Substitutions in a minibinder against a Lactiplantibacillus bacteriocin immunity protein

Target sequence: MNKNDKAKRLMQQIDVAYNDPEVKQDAQVRADLLRYAMELDKNGNYLLIATKVNGMAMRVMRDHMHQPLQAINTLYTQTARTSEYYWGVAAASIFSGLW

Starting binder sequence: ELERLLEEILAALDDDDDDDFDPDDEVEFSKDDFKEFKEQMKTLKEYLKNFPIFVADTGGPDNDEYFSLYKQMKRQYKFMLLIFLFLLILKKIQ

The predicted pose of the binder on its target:
Amino acid sequence: MNKNDKAKRLMQQIDVAYNDPEVKQDAQVRADLLRYAMELDKNGNYLLIATKVNGMAMRVMRDHMHQPLQAINTLYTQTARTSEYYWGVAAASIFSGLW
Amino acid sequence: ELERLLEEILAALDDDDDDDFDPDDEVEFSKDDFKEFKEQMKTLKEYLKNFPIFVADTGGPDNDEYFSLYKQMKRQYKFMLLIFLFLLILKKIQ
């Protein structure tokens, strides 16, 4: 998959969560998702945006353990691998820059 | 050694065929990124600590989805710990 296809996939994943009936009732989560979608549309940086989305999703999951938002749990699973890749590449980039 | 830790990190990233690794990928690791990294580790740790307590108190969820989520979060936390250790050692060399 090329970077444009990955950005389109991420946008679709954000859109599904944004339009979920339970998510619609949570103004803060909805606002965060919209902001991430706008940033992704602006710069196409799917690695960074997926990492931010994964961070938001895990915080929502922590805070809603007794009242889970299923769409956010799904979004977490959809972004976790890309977030791991982002952090791994970040670490490798720091090492390469020093040596 | 630092190089061995980096090899472990890179091997973990190459473990899955559906990942489009681009050798030109570079990430500028800012002070804000390190703050987010630490906040994500803290969040994962809190979830992993509280989920078994939640299960014990309530009988847990009705489906395997929560079990899969717990495993995935545990995997991510362990990977981020490896990266954190790598970064700490790198900082001490500096």
């Amino acid at each position: 998959m090329n970077k444009n296809d990955k950005a389109k996939r991420l946008m679709q994943q954000i859109d599904v969560a944004y339009n979920d009936p339970e998510v619609k009732q949570d103004a803060q989560v909805r606002a965060d998702l919209l902001r991430y979608a706008m940033e992704l549309d602006k710069n196409g940086n799917y690695l960074l945006i997926a990492t931010k989305v994964n961070g938001m999703a895990m915080r929502v999951m922590r805070d809603h353990m007794h009242q889970p938002l299923q769409a956010i749990n799904t979004l977490y699973t959809q972004t976790a691998r890309t977030s791991e890749y982002y952090w791994g590449v970040a670490a490798a980039s720091i090492f390469s820059g020093l040596w | 050694e630092l190089e061995r830790l980096l090899e472990e990190i890179l091997a973990a990233l190459d473990d899955d065929d559906d990942d489009d690794f681009d050798p030109d990928d570079e990430v500028e690791f800012s002070k804000d990124d390190f703050k987010e990294f630490k906040e994500q580790m803290k969040t994962l740790k809190e979830y992993l600590k509280n989920f078994p307590i939640f299960v014990a108190d309530t009988g847990g969820p009705d489906n395997d989805e929560y079990f899969s989520l717990y495993k995935q979060m545990k995997r991510q936390y362990k990977f981020m710990l490896l990266i954190f250790l790598f970064l700490l050692i790198l900082k001490k060399i500096q």

The site on this bacteriocin immunity protein is mostly helical. Target residues W87 to L98 offer a largely nonpolar surface, bordered by K3, R81, E84 and Y85, and a neighbouring patch includes M58, M61 and M65. The 94-residue binder covers the site with three helices and an acidic loop between helices 1 and 2.

All structures and outcomes here are computed predictions, with no affinity measurements behind them. Each variant is compared with the parent sequence, the best design up to that point. Residues belong to the binder unless assigned to the target.

Variant 1. D33->Q in helix 2 and L90->E in helix 3 leave predicted affinity about the same. Glutamine keeps the aspartate's hydrogen bond to target Y86. E90 trades contact with target F95 for I94 and still reaches L98, perhaps because its stem can lie on this nonpolar surface with the charge exposed. The parent sequence stays.

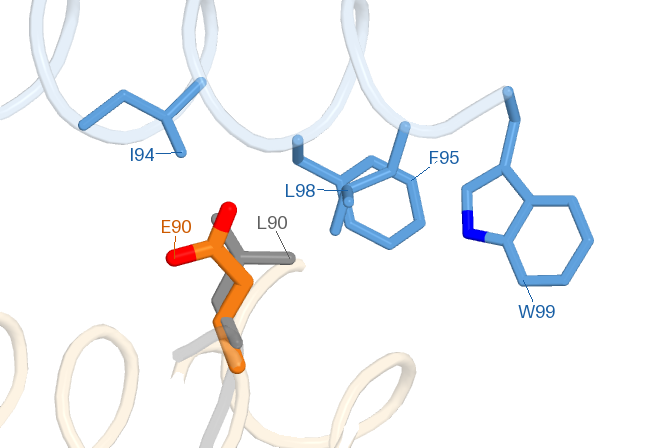
L90->E near target I94, F95, L98 and W99, with the old side chain gray, the new one orange and target residues blue. Here and below, any dashes link polar atoms that lie close in one sampled model; a bond that most other predictions lack is treated as absent in the text.

Variant 2. F37->A and L44->V, both in helix 2, have a negative predicted effect and are dropped. Position 37 still touches target W87 and position 44 target M58, but smaller side chains plausibly cover these hydrophobic partners less fully. Either substitution could be responsible.

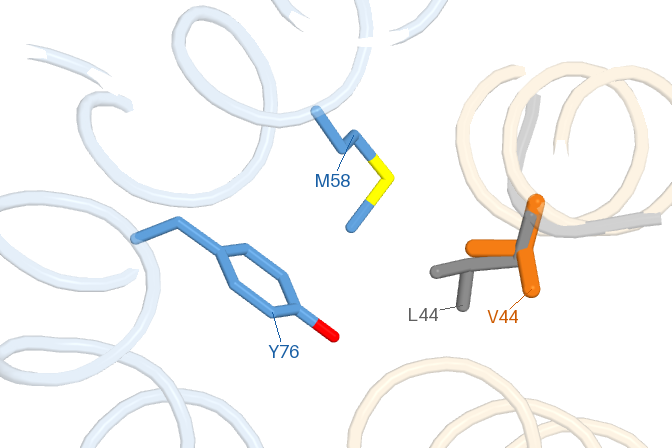
L44->V near target M58 and Y76.

Variant 3. With L13->F in helix 1 and F29->L in the loop, predicted affinity holds level. Leucine 13 lies against target Y85 and G88, whereas phenylalanine meets E84 and Y85. L29 retains the contacts with target W87, A90 and I94, suggesting that a ring is optional there. Neither is kept.

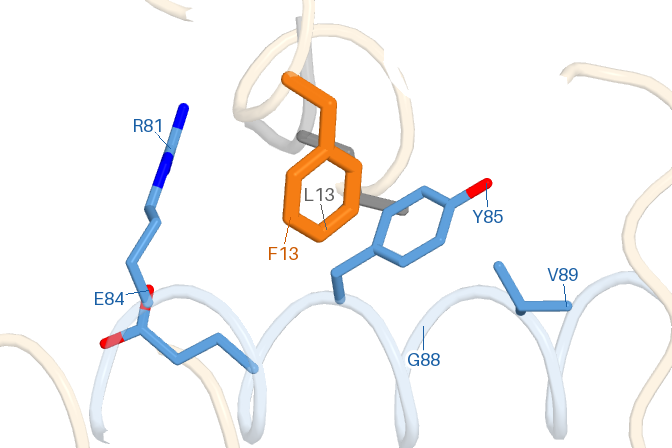
L13->F among target R81, E84, Y85, G88 and V89.

Variant 4. D22->M in the loop and F37->K in helix 2 are expected to hurt, so the parent sequence stands. M22 loses the salt bridge to target K3 and the backbone hydrogen bond to target Y85, and nearby D25 lets go of both residues too. K37 stays against target W87 and hydrogen-bonds to S83, but brings a charge to an aromatic contact. A loosened loop, that charge, or both may explain the decline.

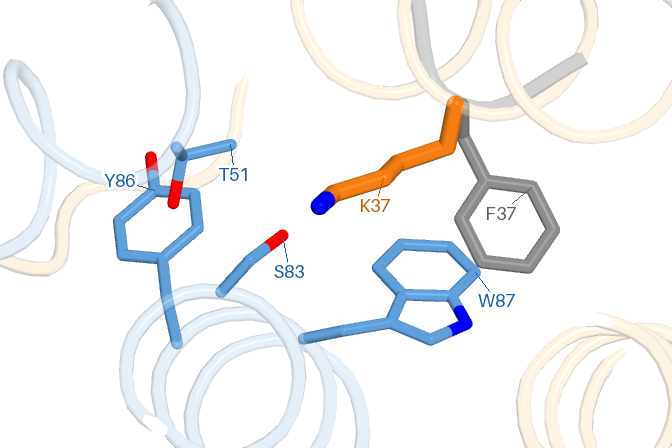
F37->K near target T51, S83, Y86 and W87.

Variant 5. The predicted effect of L2->V in helix 1 and R75->Q in helix 3 is neutral, and neither is adopted. Valine still touches target F95. The arginine forms a salt bridge with target E84 but also sits near the positive target R81. Glutamine hardly reaches either, so the lost attraction and relieved repulsion may cancel.

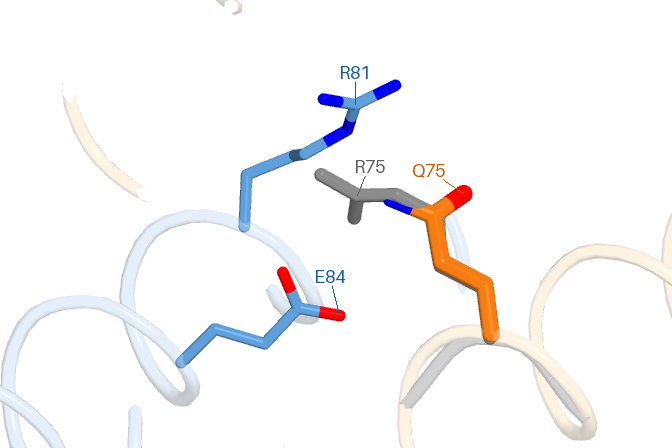
R75->Q near target R81 and E84.

Variant 6. E65->L and I83->L, both in helix 3, make no clear difference to predicted affinity. Position 65 only grazes target Q70 with either side chain. L83 keeps the contact with target W87 and adds G88, a modest change for a swap between isomers. The parent sequence is retained.

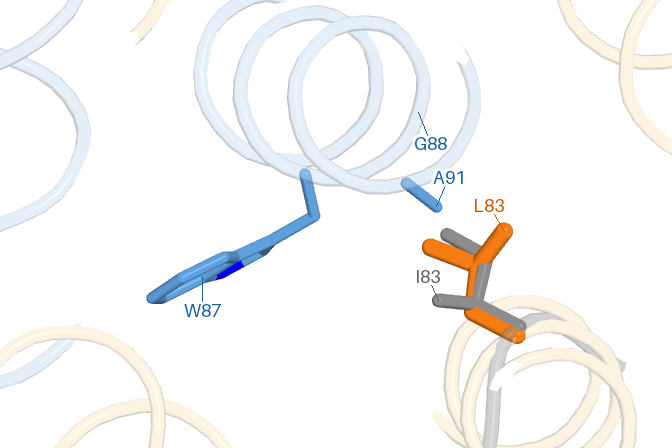
I83->L against target W87, G88 and A91.

Variant 7. The loop substitutions D18->N and F21->L are predicted to be neutral and are set aside. Position 18 stays peripheral, brushing target K6 before and target R81 and Y85 after. Leucine takes over the phenylalanine's hydrophobic contact with target Y85.

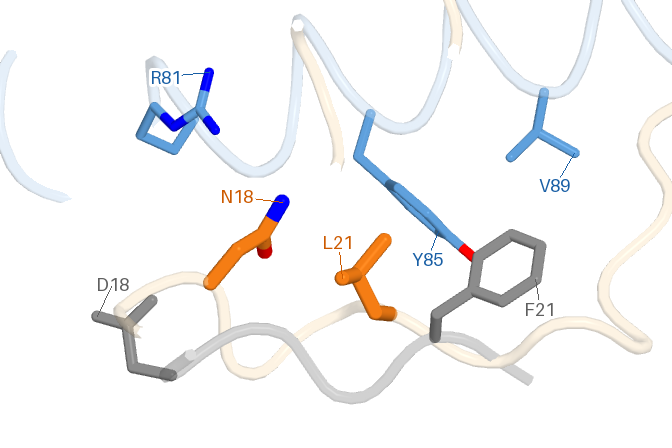
F21->L and D18->N near target R81, Y85 and V89.

Variant 8. D25->E in the loop and E36->I in helix 2 are expected neither to help nor to hurt. E25 keeps the hydrogen bond to target Y85 but exchanges the salt bridge with K3 for contact with L47. I36 stays against target W87 and gives up the salt bridge to R59. These losses appear tolerable, though a new bridge from D15 to target R81 may compensate. The parent sequence is unchanged.

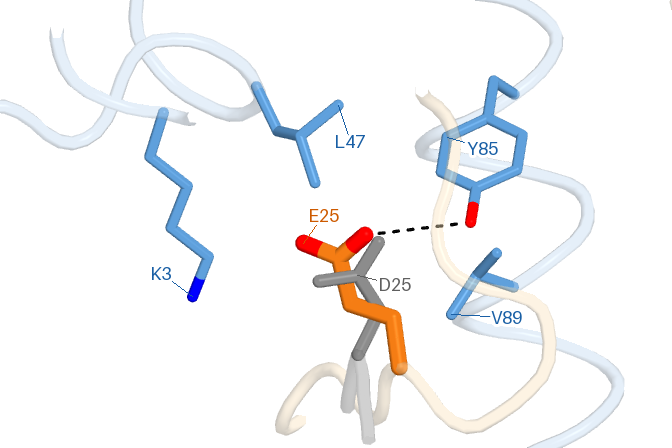
D25->E near target K3, L47, Y85 and V89.

Variant 9. With L13->I in helix 1 and E36->M in helix 2, predicted affinity increases. Isoleucine meets the same target residues as leucine, Y85 and G88, while I9, a turn away, now reaches G88 too. M36 forgoes the salt bridge to target R59 and lies against K52 as well as W87. Its flexible, nonpolar chain may suit the lysine stem and indole ring, but the two substitutions are not tested apart. Both enter the parent sequence.

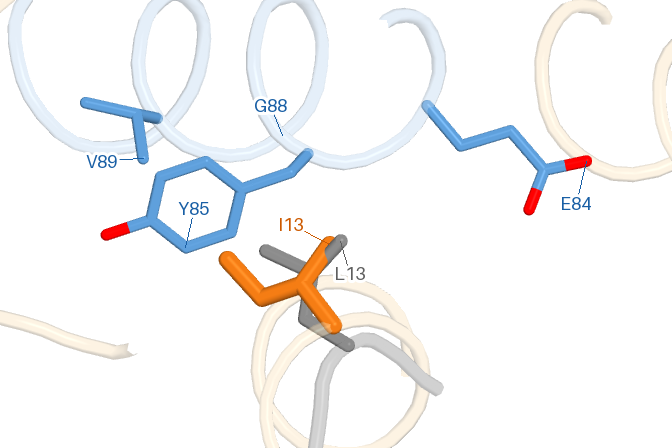
L13->I among target E84, Y85, G88 and V89.

Variant 10. E65->N and L90->V in helix 3 leave predicted affinity essentially unchanged and are not kept. Position 65 goes from grazing target Q70 to having no lasting contact. V90 keeps the contact with target L98 and adds I94. As in variants 1 and 6, these positions seem permissive.

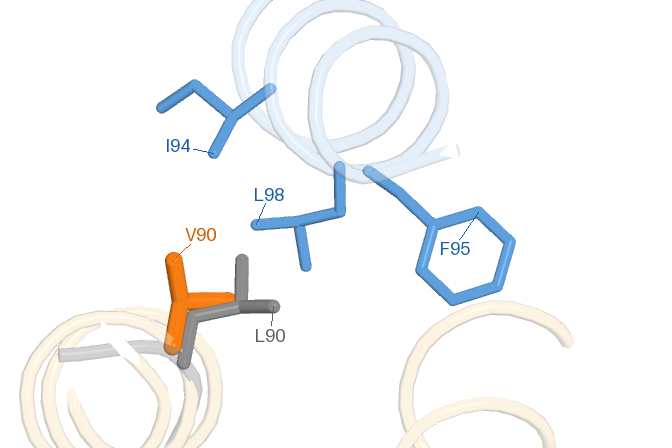
L90->V near target I94, F95 and L98.

Variant 11. For I9->L in helix 1 and L44->T in helix 2, the predicted effect is negative. L9 loses the contact with target G88, as does I13, hinting that helix 1 sits differently. T44 still touches target M58, but is smaller and more polar than leucine, probably a poorer match for methionine. Either could account for the result, and both are discarded.

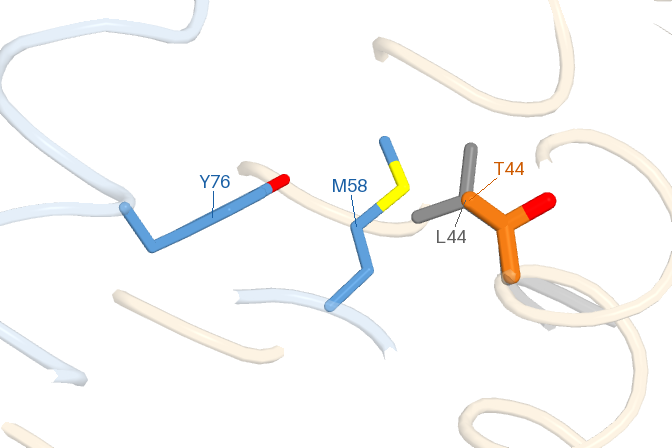
L44->T near target M58 and Y76.

Variant 12. The loop substitutions D16->N and D19->E are expected to help. N16 remains against target R81, replacing a salt bridge with a hydrogen bond to its backbone. D19 has no stable contact, whereas E19 forms a salt bridge with target K6, hydrogen-bonds to Y46 and T82, and rests against Y46, T82 and Y85. The extra methylene plausibly brings the carboxylate within reach of these partners, although N16 may contribute to the gain. Both join I13 and M36 in the parent sequence.

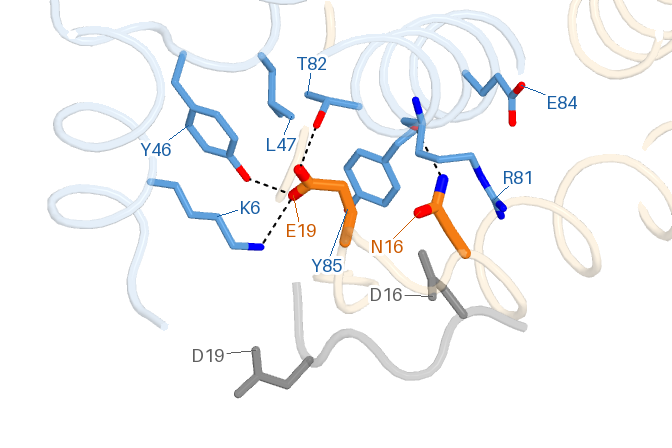
D19->E and D16->N near target K6, Y46, L47, R81, T82, E84 and Y85, with the old binder overlaid on the new pose.

Variant 13. Predicted affinity stays about level with I13->L in helix 1 and F54->M in helix 2. Position 13 keeps its contacts with target Y85, G88 and V89, and position 54 with target M65 and H66. Tolerance of the restored leucine hints that M36 matters more in variant 9, though the other differences leave this uncertain. The parent sequence keeps I13 and F54.

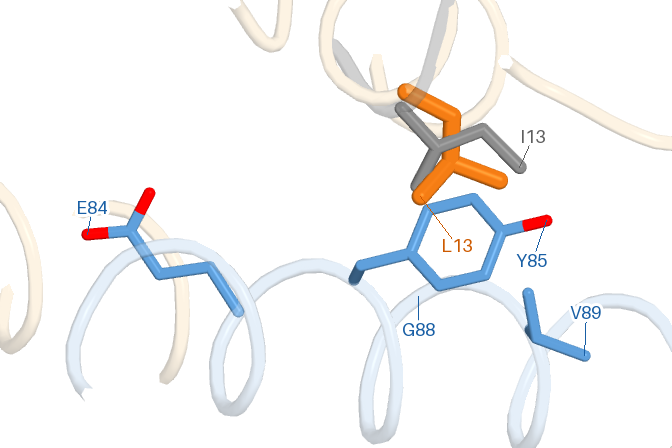
I13->L among target E84, Y85, G88 and V89.

Variant 14. Q40->D in helix 2 and Y66->Q in helix 3 have no clear predicted effect and are not adopted. Q40 hydrogen-bonds to target W87 and the T51 backbone, and touches G55, M58 and W87. Aspartate keeps only M58 but gains a salt bridge to target R59. Position 66 exchanges contact with target P68 for a hydrogen bond to the M65 backbone. The new polar interactions may offset the losses.

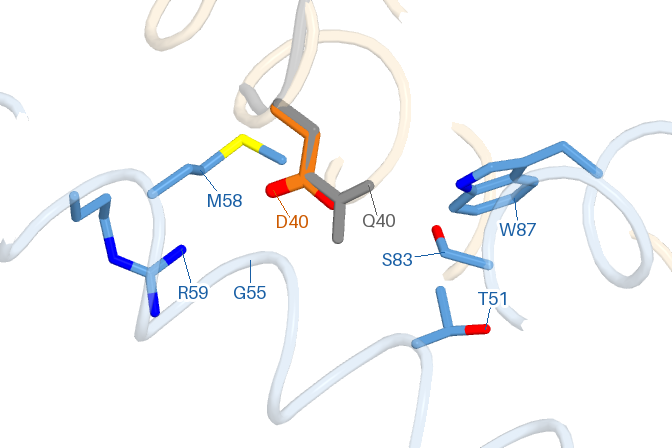
Q40->D among target T51, G55, M58, R59, S83 and W87.

Variant 15. With D25->P in the loop and R75->Y in helix 3, predicted affinity decreases, and the parent sequence stays. Proline loses the salt bridge to target K3 and the hydrogen bond to Y85, only skimming L47 and V89. Y75 touches target E84 but cannot form the arginine's salt bridge. Variants 5 and 8 tolerate losing these bridges, so the missing Y85 bond or a stiffened loop is a likelier cause, though the tyrosine is not excluded.

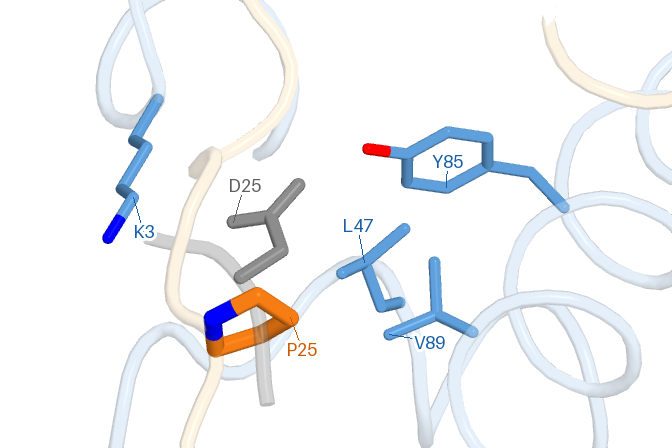
D25->P near target K3, L47, Y85 and V89.

Variant 16. I9->A in helix 1 and Q94->E at the C terminus are expected to hurt and are dropped. I9 lies against target G88 and A91, whose small size leaves room that alanine is probably too short to fill. E94 loses the glutamine's contact with target L98. With neither new residue holding a contact, the cost cannot be assigned to just one.

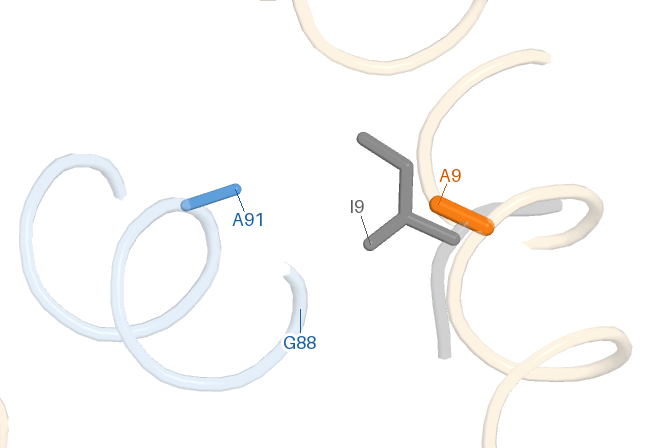
I9->A opposite target G88 and A91.

Variant 17. I9->Y in helix 1 and N16->Y in the loop bring a large decrease in predicted affinity. Y9 loses contact with target G88 and A91, and Y16 scarcely reaches target R81, giving up the backbone hydrogen bond. E19 also loses its salt bridge to target K6 and its hydrogen bond to Y46. One or both bulky rings may disturb the seating of helix 1 and the loop. Neither is kept.

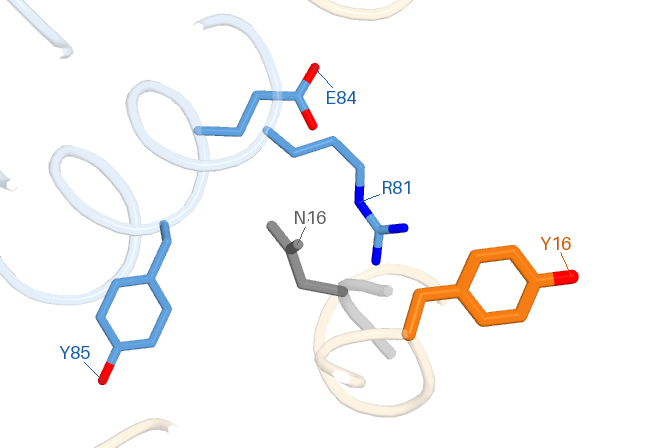
N16->Y near target R81, E84 and Y85.

The best design overall is variant 12, which carries L13->I, D16->N, D19->E and E36->M. Its predicted affinity is far higher than that of the starting binder, and its interface is modelled with confidence.

Final binder sequence: ELERLLEEILAAIDDNDDEDFDPDDEVEFSKDDFKMFKEQMKTLKEYLKNFPIFVADTGGPDNDEYFSLYKQMKRQYKFMLLIFLFLLILKKIQ

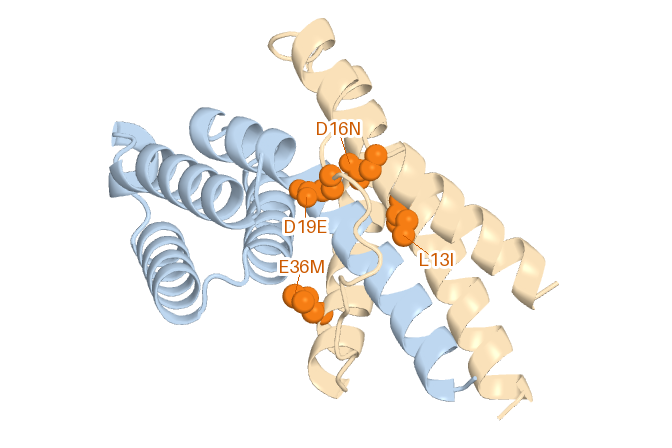
The final complex, with the target pale blue, the binder pale orange and side chains that differ from the start as orange spheres.

The predictions favor hydrophobic cover for target W87, from binder F29, M36, F37, M80 and I83, and for target M58, from L44. Helix 1 does best with isoleucine at 9, facing target G88 and A91, and a hydrophobic residue at 13. In the loop, they favor glutamate at 19 for target K6, Y46 and T82, together with asparagine at 16 for R81, and acidic residues at 22 and 25 for K3 and Y85. Positions 65 and 90 accept varied chemistry.

Because every substitution is tested in a pair, the cautions are provisional. The predictions argue against shrinking or adding polarity at 37 and 44, replacing I9, removing the acids at 22 or 25, and placing tyrosines at 9 and 16 together.